Designing a nanobody against a DUF5615 protein

The surface this nanobody covers lies on a DUF5615 domain-containing protein from a Vulcanimicrobiota bacterium. It takes in a largely hydrophobic strand, a neighboring helix and the loop that follows that helix.

Target sequence: MRLLIDENCAQAELLSRLRAAGHDVETVVAAIGSGARDEDVVSYAVAQRRAIVTKDAADFTELLFGRDDHAGLLLIHEGVHEPRMTAADLARAIENLSAIYPSVDAYVVSLNAFVW

Starting nanobody: QVQLVESGGGLVQAGGSLRLSCAVSGRTFLVVVVGWFRQAPGKEREFVAGIDLFAGRTYVADSAKGRFTISRDNAKNSVYLQMDSLKPEDTALYYCAAGPAFFTASSIKEDELDYWGQGTQVTVSS

The predicted pose of the binder on its target:
């Protein structure tokens, strides 16, 4: 997949695993800069046809509402009652997702549901 | 994994109102969207309304616009369908469903929803 990894989840082990699996990976920090506004992240991802990977579900979901021109939003949910996903879990979830969905264009997806 | 239980159906006169409830339980972090669908006898099941569980944005079918309102209460893990100005054509079995993914541009597609309730009957008399 073509991915844009948000600052809140751009850990080195995740990036290494995704690239080893053959994904085309950019980070928000490398592509746009640290502290980038969510609107700018969306604009870059749409222009570059990259699925956004983020922990910030509400703000990005709001920005993508009613649109069909984006390459997908892949959400990482963390909380008191949810198991924390490791970098290996996240990479596996993205692999499992890509095996089921031929495309994630214009979708919002919970990565938590794809950890098998 | 995730269980959905509908309630609030019943018999109502045309012009009346009902509020349907969908209680979501289990591993609720697996789902990002809840939708309401309905099926009248002899017809295909159709989308009514949906809501994403993060931004709370709603999707309402044309047949329901202006009459039905979908809302959520995340503290209770519940989604509600307020149905006003009911018509005999609204008579159907109403299902709530939930899934790990949704399409952002338009109606929510039932083949993308993994978890379904058993349904609650709504009957609107003329």

Every structure and outcome here is a computational prediction, and nothing has been measured. Residues are numbered sequentially along each chain, without an antibody numbering scheme. Mutations are always in the binder, and each mutant is compared with the baseline, the best design up to that point.

1. What happens with R57T in CDR2 and T104I in CDR3? The mutant ranks far worse. Binder Arg57 originally forms a salt bridge with target Glu62, while Thr104 hydrogen-bonds to target Gly66, Arg67, His70 and Ala106. Isoleucine lacks threonine's hydroxyl, which may matter, but the new complex is too uncertain to interpret and either mutation could be responsible.

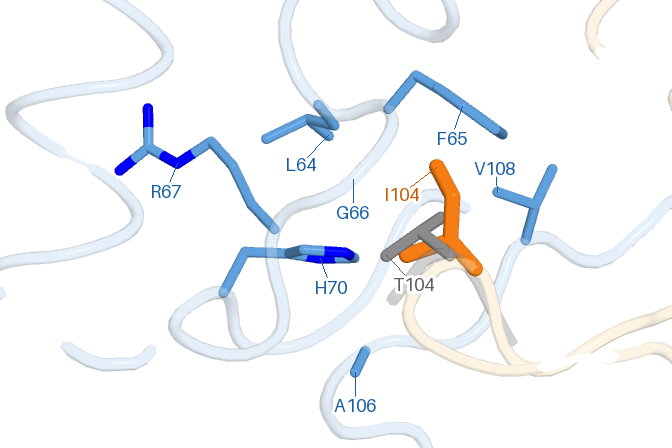
T104I near target Gly66, Arg67, His70 and Ala106, with the old side chain gray, the new one orange and target residues blue. Dashes in these pictures mark polar contacts in a single prediction; some don't hold up in repeat predictions, and the text doesn't count them.

2. What does F102I do in CDR3? It is predicted to weaken binding. Isoleucine keeps the backbone hydrogen bond to target Val108 but loses phenylalanine's packing against that residue, suggesting that the ring's shape matters. Binder Phe29 also loses touch with target Pro83.

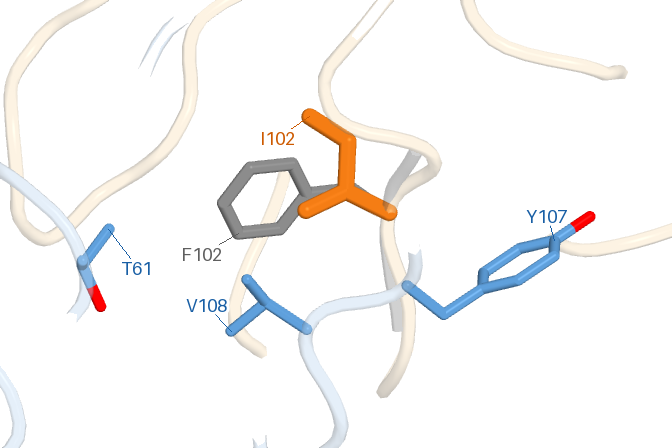
F102I with target Thr61, Tyr107 and Val108.

3. And F103W, one position along? Predicted binding is essentially unchanged. Tryptophan rests against target Ala106 and Tyr107 just as phenylalanine does, so the larger ring finds no new partner. The Phe29 contact with target Pro83 disappears here too, so that loss alone seems to cost little.

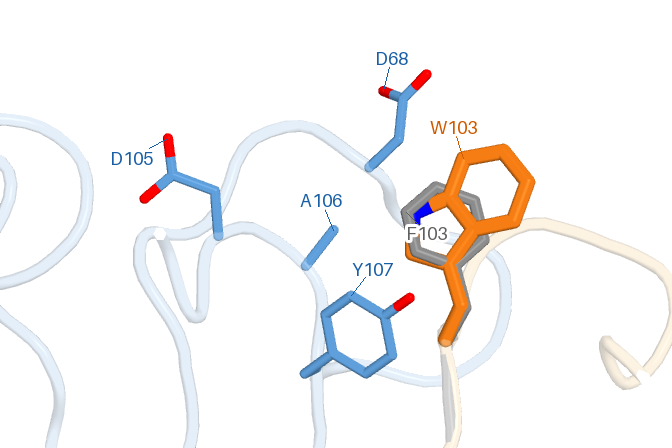
F103W with target Ala106 and Tyr107.

4. How do D52R and F54Y fare together in CDR2? Predicted binding is greatly reduced. Arginine lies against target Phe65, whereas aspartate touches Thr61. Tyrosine retains phenylalanine's contacts with target Ala57, Leu75 and His77, and adds a hydrogen bond to His77. These contacts do not explain the drop, but they show that an extra hydrogen bond guarantees nothing.

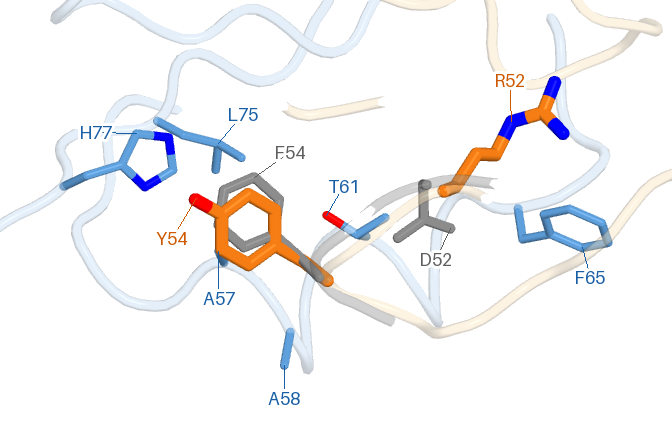
F54Y and D52R with target Ala57, Thr61, Phe65, Leu75 and His77.

5. What follows from combining Y59A in CDR2 with F102H? This mutant ranks worse. Alanine gives up tyrosine's contact with target Phe65. Histidine preserves the backbone bond to target Val108 but no longer packs against it, although binder Val32 now does. Either loss of aromatic packing could account for the result.

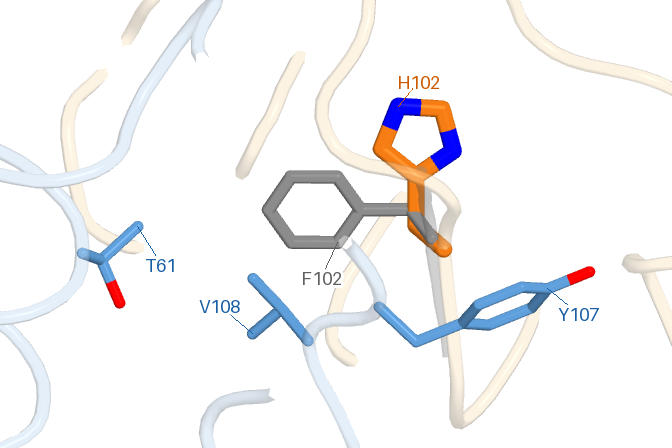
F102H with target Thr61, Tyr107 and Val108.

6. Suppose position 52 changes alone, as D52F? The mutant ranks about level with the baseline. Phenylalanine trades aspartate's contact with target Thr61 for one with Phe65. Apparently the negative charge is dispensable, and bulk alone is no obstacle here.

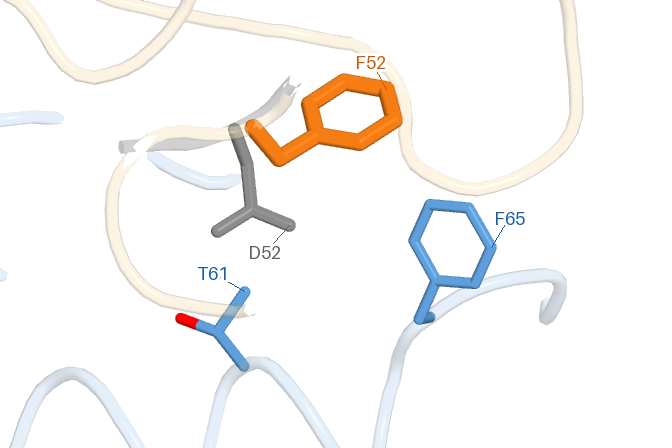
D52F with target Thr61 and Phe65.

7. What comes of A101R in CDR3? It is predicted to strengthen binding. Alanine touches only target Val109. Arginine keeps that contact, extends along target Tyr101 and Tyr107, and hydrogen-bonds to Tyr101. Its long chain and flat, charged tip suit aromatic neighbors, which probably explains the gain. A101R enters the baseline.

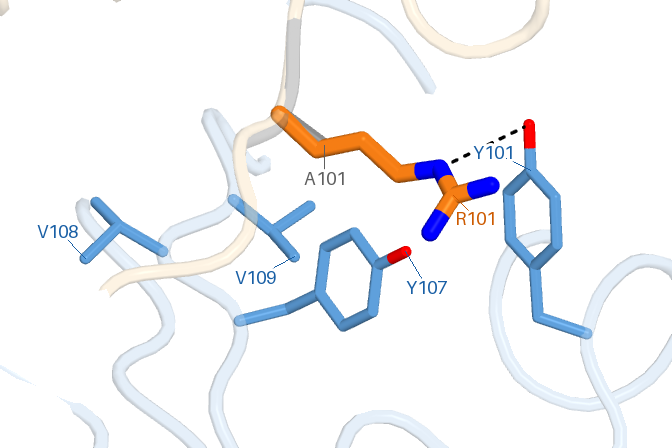
A101R with target Tyr101, Tyr107 and Val109.

8. What about replacing two rings, with F54M and F103P? Predicted binding is improved. In this baseline, binder Phe54 contacts target Ala57 and Leu75, and flexible methionine reaches Thr61 and His77 as well. Proline keeps target Tyr107 but lets go of Ala106. Nearby, binder Thr104 gains target Leu64, and binder Ala105 gains Gly66 and Arg67. Proline may help shape CDR3, though the two effects cannot be separated. Both mutations are kept.

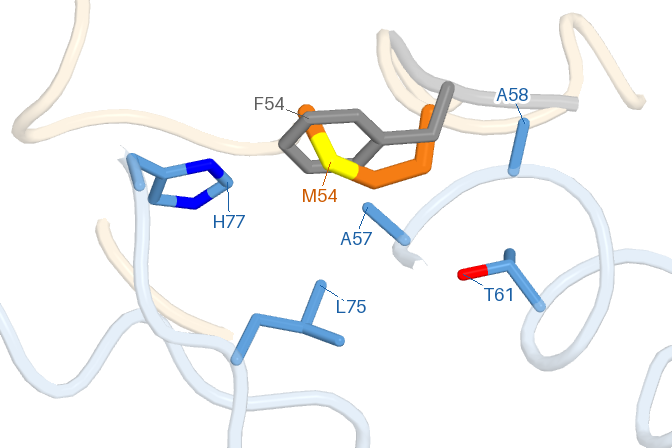
F54M with target Ala57, Thr61, Leu75 and His77.

9. How does the design respond to R57N, with E112D in CDR3? It ranks better. Asparagine still touches target Phe65 but gives up the salt bridge to Glu62. Aspartate, like glutamate, lies against target Tyr107 and hydrogen-bonds to it. Binder Pro100 gains target Ala113, while Leu30 loses target Asn112 and Arg101 loses its hydrogen bond to target Tyr101. The contacts offer no clear reason for the improvement, but the salt bridge appears expendable. Both mutations join the baseline.

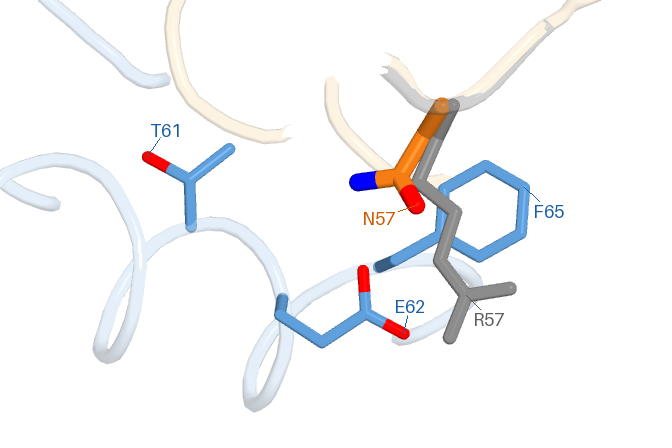
R57N with target Thr61, Glu62 and Phe65.

10. Where do D52H and F102W lead? The pair is predicted to weaken binding sharply. Histidine leans on target Thr61, which aspartate now only grazes. Tryptophan keeps the backbone bond to target Val108 but moves its packing to Phe65. Meanwhile, binder Met54 loses target Thr61 and Leu75, and Ala55 loses Glu62. The larger residues may jointly unseat CDR2, though neither is tested alone.

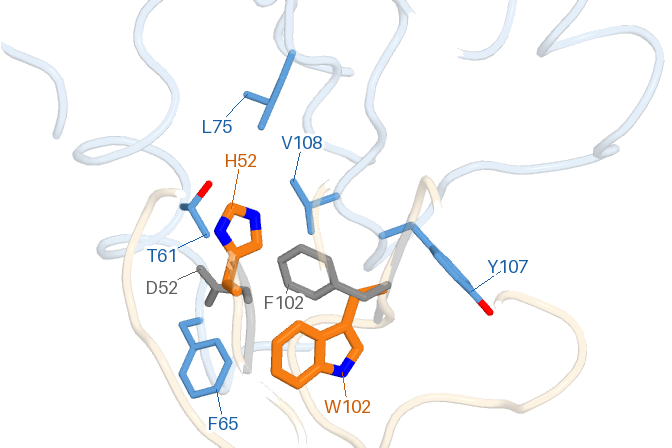
F102W and D52H with target Thr61, Phe65, Leu75 and Val108.

11. What is the effect of N57M with T104S? The mutant ranks far worse. Methionine loses asparagine's contact with target Phe65. Serine, despite its hydroxyl, holds none of threonine's hydrogen bonds or its packing against target Leu64. CDR1 picks up contacts, including a salt bridge from Arg27 to target Glu82, without rescuing the design. Threonine may need both its methyl and its hydroxyl, but position 57 changes too, as it does in the first mutant.

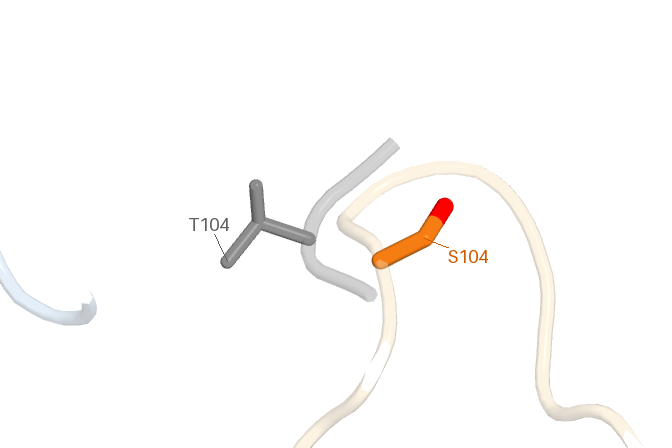
T104S, with the old binder laid onto the new pose.

12. What if position 102 takes a charge, through F102E? Predicted binding is severely reduced. Both the packing and the backbone bond with target Val108 vanish, and the nanobody adopts a different pose. A carboxylate is probably a poor match for this hydrophobic spot.

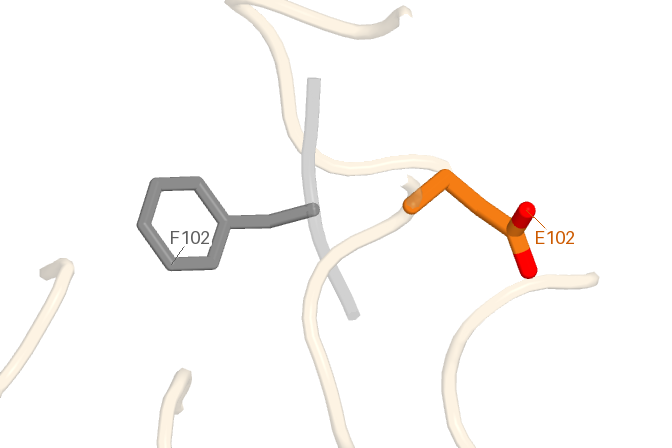
F102E, with the old binder laid onto the new pose.

13. How does F102I behave alongside A105P? This combination ranks far below the baseline. The pose changes, with position 102 leaving target Val108 and position 105 leaving Gly66, Arg67 and Asp68. F102I alone does less harm in the starting design, so proline's rigid backbone may add to the damage, although the baselines differ.

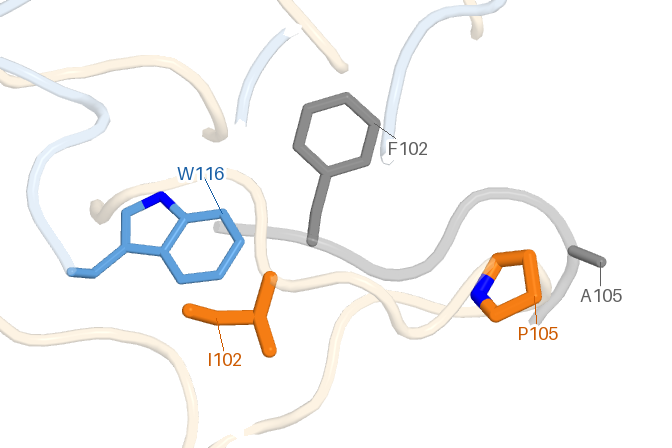
F102I and A105P near target Trp116, with the old binder laid onto the new pose.

14. What does A55Y bring to CDR2? It is predicted to weaken binding. Tyrosine keeps alanine's contacts with target Thr61 and Glu62 and adds a hydrogen bond to Glu62. Binder Phe102 gains target Thr61, while Ala105 loses Gly66. The bulky ring may shift how the nanobody sits, though the contacts leave the cause unclear.

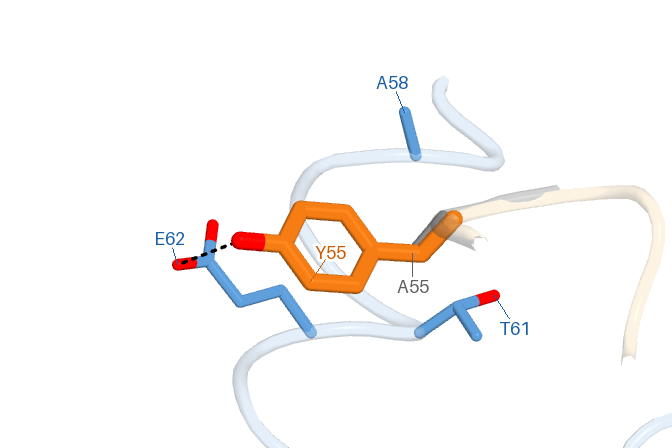
A55Y with target Ala58, Thr61 and Glu62.

15. Does T58E in CDR2 make a difference? Predicted binding is about the same, and the baseline stands. Threonine and glutamate both merely brush target Phe65, so the charge probably has little to act on. A new contact between binder Phe102 and target Thr61 brings no evident benefit.

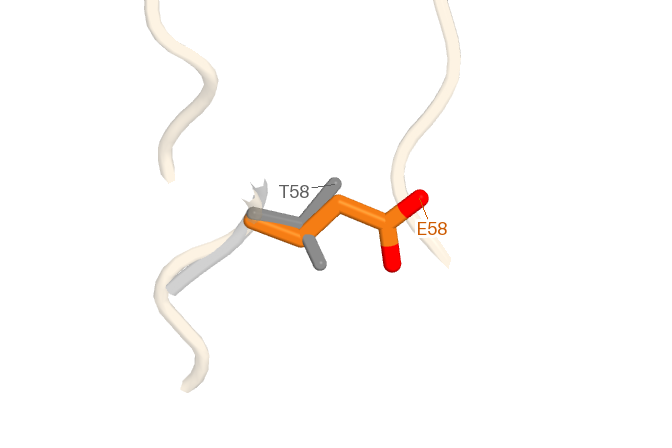
T58E, with no target residue close enough to be drawn.

The best design overall is the ninth mutant, carrying F54M, R57N, A101R, F103P and E112D. It ranks far better than the starting nanobody, and its interface is predicted with confidence.

Final nanobody: QVQLVESGGGLVQAGGSLRLSCAVSGRTFLVVVVGWFRQAPGKEREFVAGIDLMAGNTYVADSAKGRFTISRDNAKNSVYLQMDSLKPEDTALYYCAAGPRFPTASSIKEDDLDYWGQGTQVTVSS

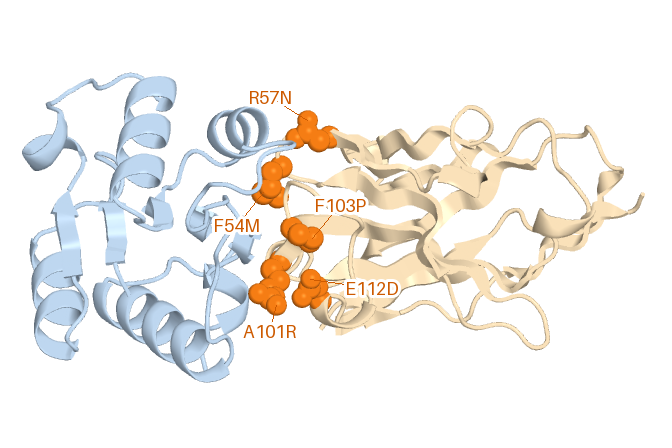
The whole final complex, with the target pale blue, the binder pale orange and the side chains that differ from the start as orange spheres.

So what does this target want? The predictions favor a CDR3 that runs along the target's strand, with backbone hydrogen bonds from binder Pro100 to Ser110, Phe102 to Val108, and Thr104 to Ala106 and the loop residue Gly66. Phenylalanine is preferred at binder position 102, and arginine at 101, where it reaches target Tyr101 and Tyr107. Threonine at 104 and alanine at 105 look worth preserving, though they are only changed in pairs with other positions. Proline at 103 and aspartate at 112 both fit beside target Tyr107.

Along the target's helix, the favored CDR2 has flexible methionine at 54, small alanine at 55, and Asn57 and Tyr59 against target Phe65. Positions 52 and 58 each tolerate a substitution without gain. The predictions argue against charge or a reshaped side chain at 102, tyrosine at 55, and, less certainly, proline at 105. On this surface they tend to reward close packing around an intact CDR3 backbone more than added hydrogen bonds or salt bridges.